How does an antibody grip a surface where opposite charges sit beside aromatic rings? Our target, an HTH LytTR-type domain-containing protein from the Terrabacteria group, presents arginines, a lysine, glutamates and tyrosines within one site, and any charge buried there has to be compensated for the water it loses.

Here is the target: MVEAYDPQEAQQAALPFKIPVRLEGKVALINPADILFADAEEGRAFLQTYEGRLPTQFTLAELEERLARSGFFRAHRSYLVNLQHVKEVIPYTRNSFSLRLDDAENTEIPLSKSAAGELRALLGY

And here is the starting antibody Fv: VH: EVQLVQSGAEVKKPGASVKVSCKASGYTFTDNDMHWVRQAPGQGLEWIGGIDPGDGEAFYRRKFQGRVTMTADTSTSTVYMELSSLRSEDTAVYYCAREDDMDHSFDYWGQGTLVTVSS VL: DVQVTQSPSSLSASVGDRVTITCRSSESPDPRSRRQPVSWYLHKPGKAPQLLIYEVSHRASGVPDRFSGSGSGTDFTLTISSLQPEDFATYYCQQYLGDQYTFGQGTKVEIK

All the structures and binding effects we discuss are computed, and none is measured at the bench. Numbering runs sequentially along each chain. Antibody residues are marked heavy-chain or light-chain, and the others belong to the target. We compare each mutant with the working design, the best one so far.

We begin with light-chain glutamine 100 to aspartate, in CDR-L3, where the glutamine has no lasting contact with the target. Computed binding is essentially unchanged, so we keep the starting design. The pose shifts, but the aspartate finds no partner either, which probably explains the indifference.

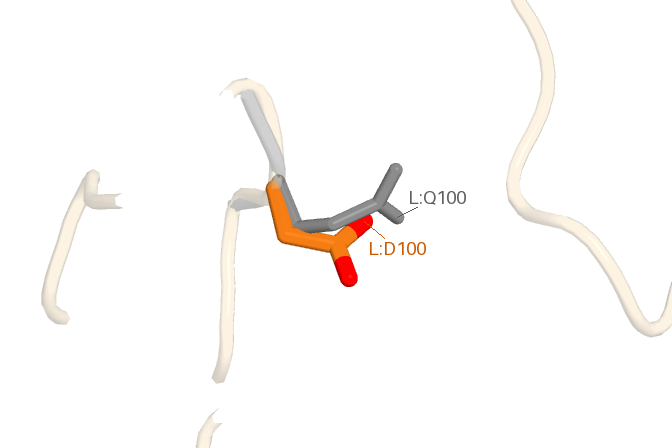
Light-chain glutamine 100 (gray) to aspartate (orange), with the old binder overlaid on the new pose and no target residue (blue in other close-ups) near enough to draw. Dashes in these pictures mark polar contacts in a single prediction; the description keeps to bonds found in a majority of the models.

Now take light-chain proline 37 to lysine together with light-chain glutamate 55 to serine. The proline rests against Tyr92 and Thr93, while the glutamate touches Tyr92 and hydrogen-bonds to it. The pair is predicted to impair binding, and we drop it. No reliable pose emerges, so we cannot describe new contacts. Disturbing two partners of Tyr92 at once is a plausible cause.

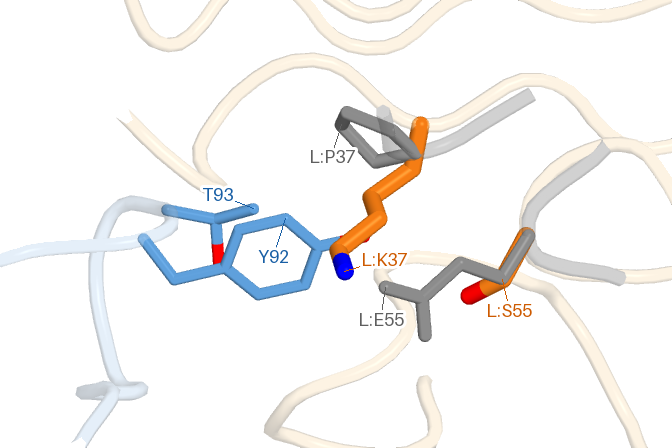
Light-chain proline 37 to lysine and glutamate 55 to serine, overlaid on the earlier pose beside target Tyr92 and Thr93.

The next mutant combines heavy-chain methionine 102 to aspartate with light-chain tyrosine 96 to histidine. The methionine, in CDR-H3, lies against His76, Arg77 and Ser112, and the tyrosine touches Thr93. Computed binding goes up sharply, and both mutations enter the working design. The aspartate makes a salt bridge with Arg77 and a hydrogen bond to its backbone, and heavy-chain Asp100 also pairs with that arginine. The histidine still touches Thr93. Charge pairing looks like the reason, though this mutant cannot divide the credit.

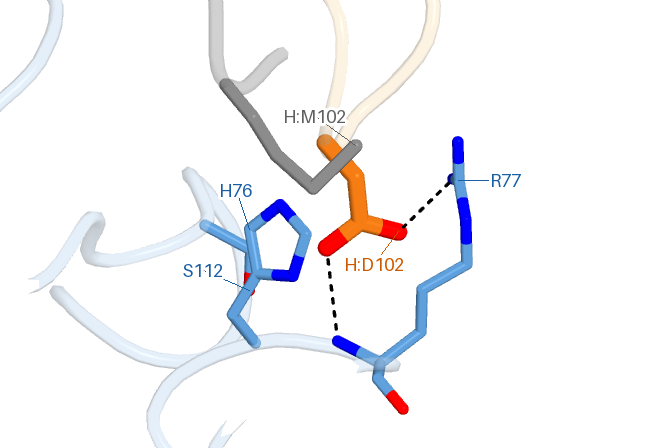
Heavy-chain methionine 102 to aspartate, with target His76, Arg77 and Ser112.

In CDR-L1 we have light-chain arginine 35 to isoleucine. The arginine leans on Tyr92 and Pro110 and hydrogen-bonds to Ser98 and the backbone of Phe97. The modelled interface improves, so we carry the mutation forward. Isoleucine gives up those hydrogen bonds but fits against Tyr92, Glu108 and Pro110, while light-chain Asp30 gains a salt bridge to Arg100. A nonpolar side chain probably suits the two rings and costs less to bury than a charge.

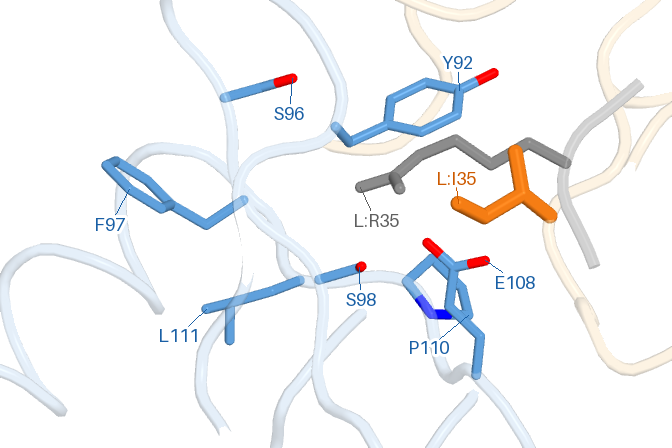
Light-chain arginine 35 to isoleucine, among target residues including Tyr92, Ser98, Glu108 and Pro110.

What about light-chain leucine 97 to tyrosine? This CDR-L3 leucine only grazes Tyr92. The prediction hardly moves, and leucine stays. The tyrosine makes no stable contact, so its ring seems to add nothing. The light-chain Asp30 bridge to Arg100 disappears without evident cost.

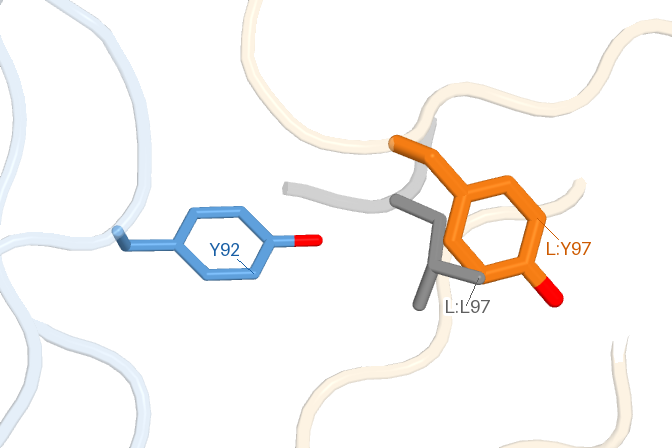
Light-chain leucine 97 to tyrosine, near target Tyr92.

Next come heavy-chain aspartate 101 to glutamate and light-chain aspartate 30 to tyrosine. The former aspartate hydrogen-bonds along Ser112, Lys113 and Ser114; the latter pairs with Arg100 while sitting near the like charge of Glu108. This mutant is inferior by the score and is set aside. The glutamate keeps its bonds to Ser114 but loses the one to Ser112, and the tyrosine trades the salt bridge for contact with Tyr92. Either the extra length or the lost charge could be responsible.

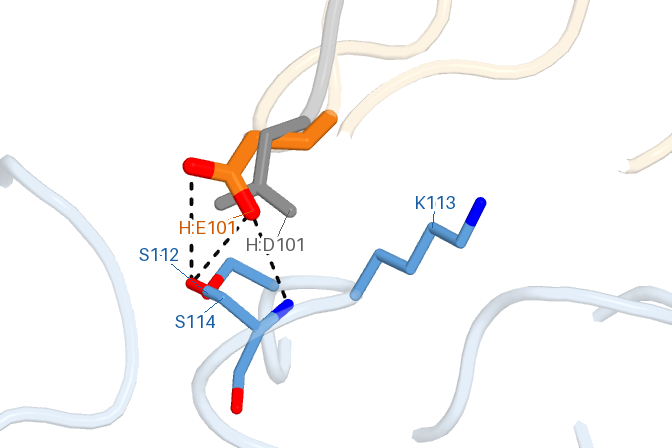
Heavy-chain aspartate 101 to glutamate, with target Ser112, Lys113 and Ser114.

Over in CDR-H1, consider heavy-chain aspartate 31 to glutamine. The aspartate just brushes Lys113. Computed binding holds level, and the working design stands. Glutamine brushes the lysine just as lightly, suggesting that this position's charge matters little.

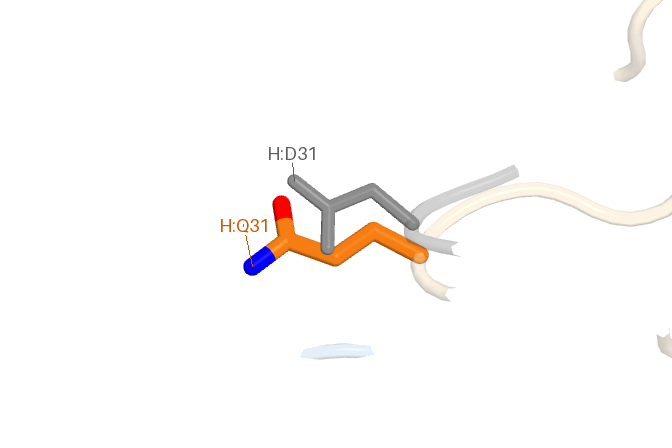
Heavy-chain aspartate 31 to glutamine, with no target residue close enough to draw.

We turn to heavy-chain asparagine 32 to glutamate, paired with light-chain arginine 32 to histidine. The asparagine scarcely reaches Lys113. The arginine lies against Glu105, near the like charge of Arg100, and shares a backbone hydrogen bond with Glu108. The combination is expected to hurt, and we keep neither. The glutamate finds no steady partner, and the histidine retains only a faint touch on Glu108. A looser CDR-L1 may be the cause, although neither mutation is tested alone.

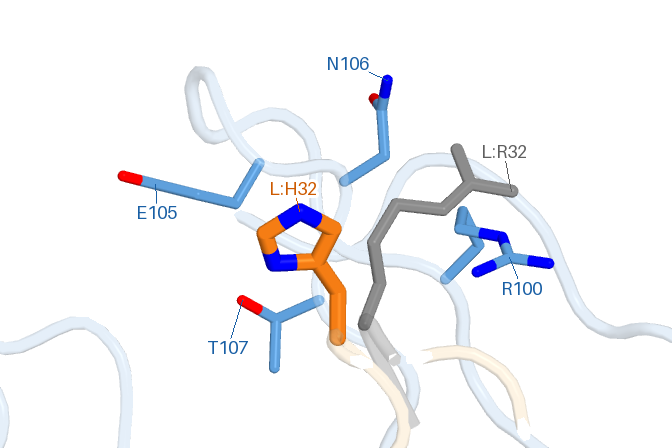
Light-chain arginine 32 to histidine, with target Arg100, Glu105, Asn106 and Thr107.

Back at the residue that grazes Tyr92, we try light-chain leucine 97 to tryptophan. Computed binding goes down, so leucine remains. Tryptophan has no lasting contact, and both the light-chain Asp30 bridge to Arg100 and the backbone hydrogen bond between light-chain His96 and Tyr92 vanish. But tyrosine loses these too without penalty, so the contacts do not explain the difference.

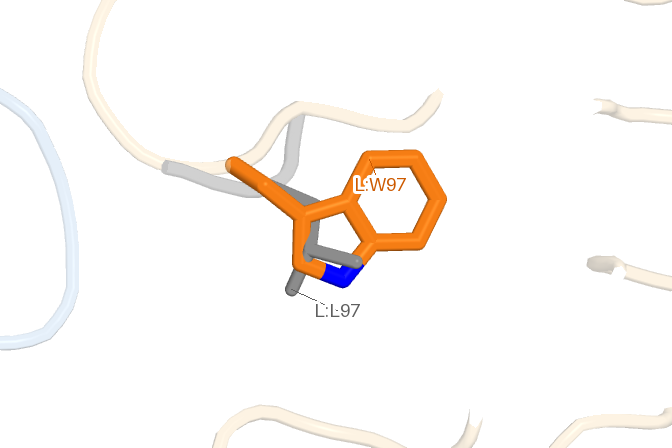
Light-chain leucine 97 to tryptophan, with the old binder overlaid on the new pose and no target residue within drawing range.

In CDR-H2 the mutation is heavy-chain phenylalanine 59 to asparagine, replacing a ring that rests on Arg94. This is predicted to improve binding, and it joins the working design. The asparagine hardly touches Arg94, but light-chain Asp99 now hydrogen-bonds to that arginine's backbone. Perhaps the smaller side chain lets CDR-L3 settle against this target loop.

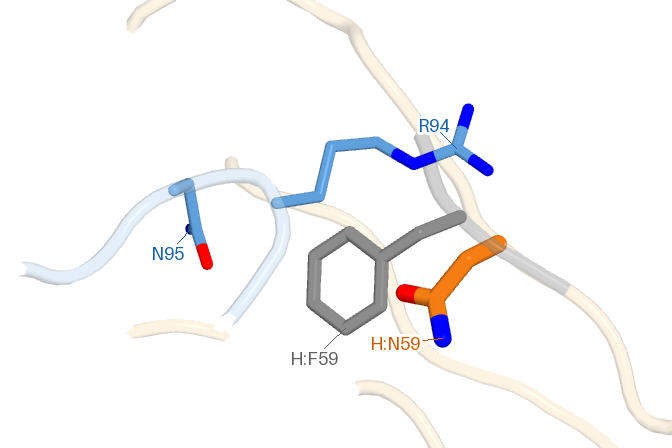
Heavy-chain phenylalanine 59 to asparagine, beside target Arg94 and Asn95.

Two histidines now change together: heavy-chain histidine 104 to glycine and light-chain histidine 96 to leucine. The first skims Tyr92 and Ser96, while the second presses against Tyr92 and hydrogen-bonds to it. The modelled interface deteriorates badly, and both histidines stay. Glycine makes no steady contact, leucine touches Thr93 instead, and light-chain Ser33 lets go of Glu108. Losing the hold on Tyr92 probably matters, and glycine may also make CDR-H3 floppier.

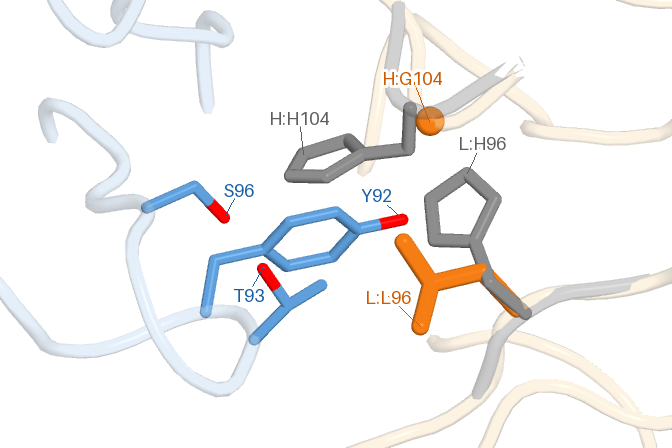
Light-chain histidine 96 to leucine and heavy-chain histidine 104 to glycine, with target Tyr92, Thr93 and Ser96.

Consider heavy-chain aspartate 31 to serine along with heavy-chain asparagine 59 to phenylalanine. The old residues make only glancing contact, with Lys113 and Arg94 respectively. By the score this mutant is inferior, and we leave it. Serine still brushes Lys113, and the restored ring lies against Arg94 and Asn95. Our earlier comparison points to the phenylalanine, a reminder that more contact need not mean better predicted binding.

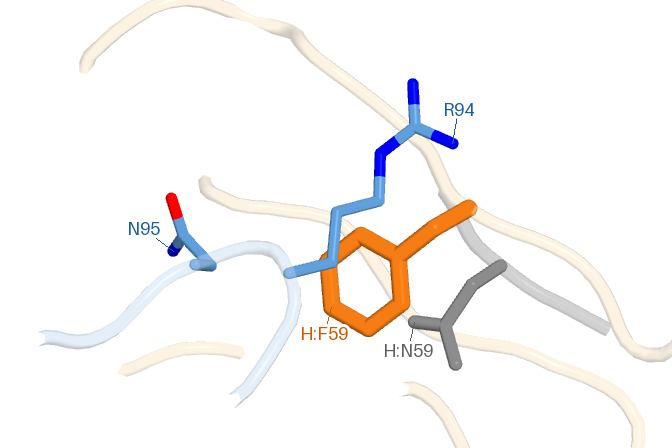
Heavy-chain asparagine 59 to phenylalanine, beside target Arg94 and Asn95.

Now for heavy-chain aspartate 102 to tryptophan. The aspartate touches His76, Arg77 and Ser112, holding Arg77 by a salt bridge and a hydrogen bond to its backbone. The mutation is expected to hurt and is not kept. Tryptophan covers the same residues but makes neither polar interaction. Like methionine, it offers bulk where Arg77 appears to favor a carboxylate.

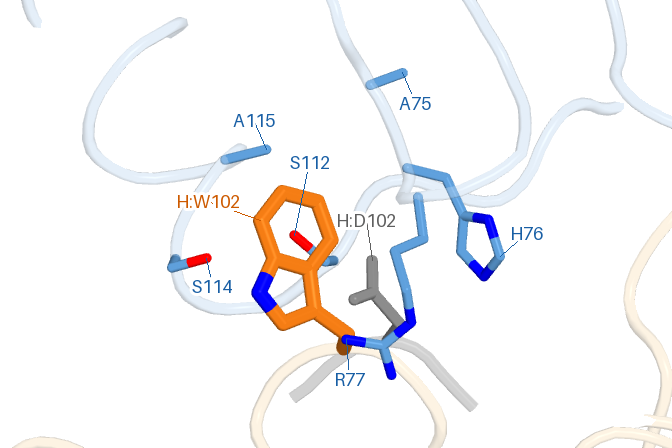
Heavy-chain aspartate 102 to tryptophan, among target residues including His76, Arg77 and Ser112.

What happens with light-chain isoleucine 35 to aspartate? The isoleucine sits against Tyr92, Glu108 and Pro110. Computed binding goes down steeply, so isoleucine stays. Aspartate keeps only the Pro110 contact, and light-chain Ser33 loses its hydrogen bond to Glu108. The likely trouble is lost packing plus an acid placed near Glu108. Both charged residues seen here fare worse than the nonpolar one.

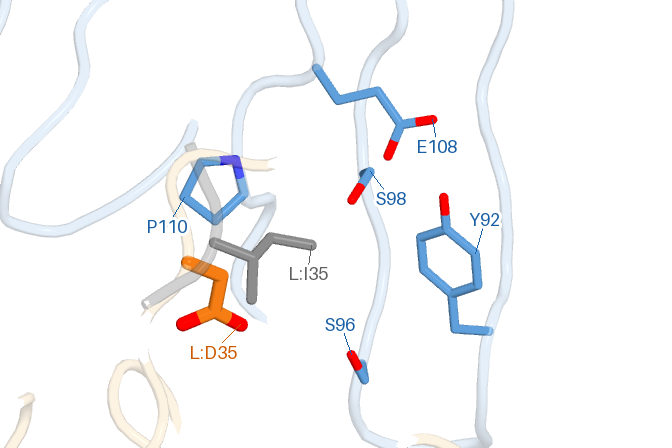
Light-chain isoleucine 35 to aspartate, among target residues including Tyr92, Glu108 and Pro110.

Here is heavy-chain aspartate 31 to serine by itself, at the fringe of Lys113. Predicted binding is about the same, and we retain the aspartate. Serine makes the same slight contact. That strengthens the case that phenylalanine causes the loss when the two mutations come together.

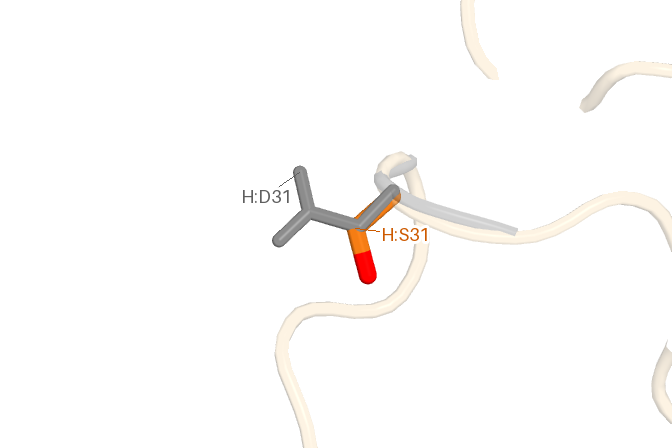
Heavy-chain aspartate 31 to serine, with no target residue near enough to show.

We move to heavy-chain glutamate 57 to threonine with light-chain glutamine 100 to aspartate. Neither old residue has a steady target partner in the working design. The mutant is superior by the score, and we adopt both changes. Threonine lightly touches Asn95, the new aspartate forms a salt bridge with Arg94, and light-chain Glu55 pairs with Arg77. Remember that the same aspartate makes no difference in the starting design. Removing the glutamate may free Arg94 to pair with it, or the intervening mutations may have prepared the site.

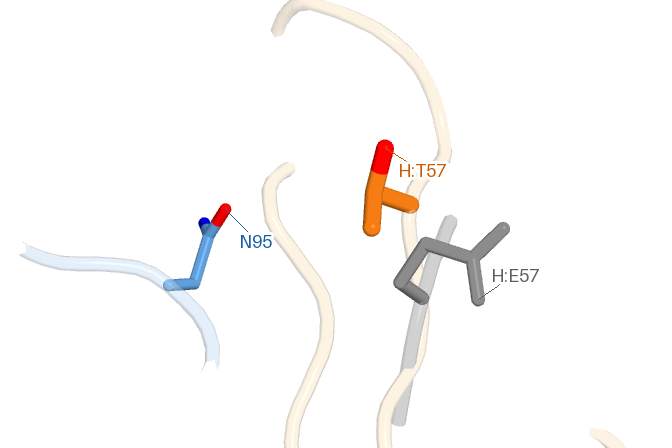
Heavy-chain glutamate 57 to threonine, near target Asn95.

Take heavy-chain aspartate 33 to glycine together with light-chain aspartate 30 to isoleucine. The heavy-chain aspartate hydrogen-bonds to Asn95 and bridges to Lys113, and the light-chain one pairs with Arg100. These changes are predicted to impair binding severely, and we discard them. Glycine has no lasting contact, isoleucine merely grazes Glu108, and heavy-chain Asp52 loses its bond to Asn95. The missing salt bridges are the probable cause, though we cannot separate their shares.

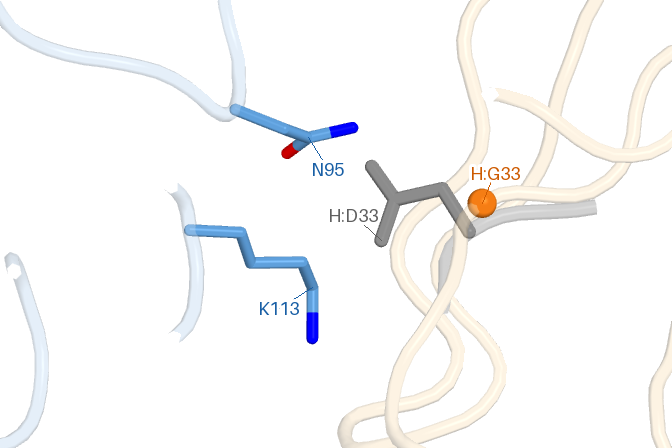
Heavy-chain aspartate 33 to glycine, with target Asn95 and Lys113.

The best design overall therefore carries heavy-chain Thr57, Asn59 and Asp102, with light-chain Ile35, His96 and Asp100. Its computed binding is far better than that of the start, and its interface is modelled with confidence.

Its sequence is: VH: EVQLVQSGAEVKKPGASVKVSCKASGYTFTDNDMHWVRQAPGQGLEWIGGIDPGDGTANYRRKFQGRVTMTADTSTSTVYMELSSLRSEDTAVYYCAREDDDDHSFDYWGQGTLVTVSS VL: DVQVTQSPSSLSASVGDRVTITCRSSESPDPRSRIQPVSWYLHKPGKAPQLLIYEVSHRASGVPDRFSGSGSGTDFTLTISSLQPEDFATYYCQQHLGDDYTFGQGTKVEIK

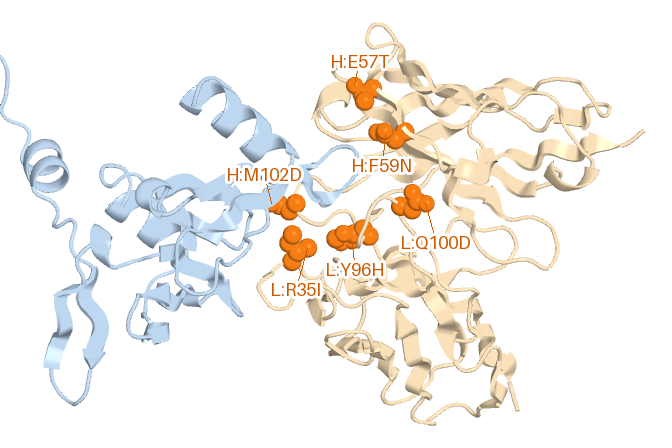
The whole final complex, with the target pale blue, the binder pale orange and side chains that differ from the start as orange spheres.

So what does this target want? The predictions favor aspartates facing its positive charges: heavy-chain Asp100, Asp102 and Asp103 around target Arg77, heavy-chain Asp33 and Asp52 at target Lys113, light-chain Asp100 at target Arg94, and light-chain Asp30 at target Arg100. Heavy-chain Asp101 adds hydrogen bonds along Lys113 and Ser114. Around Tyr92 the preference changes, to nonpolar packing from light-chain Ile35 and ring contacts from light-chain His96 and heavy-chain His104. At heavy-chain position 59, a small polar side chain is favored over phenylalanine, while heavy-chain position 31 tolerates both substitutions tried.

The predictions argue against a charge at light-chain position 35, especially an acid, against tryptophan at heavy-chain position 102 or light-chain position 97, and against combinations that strip away salt bridges or the partners of Tyr92 and Glu108. They favor negative charge where it meets a positive partner, and close packing where the target offers its rings.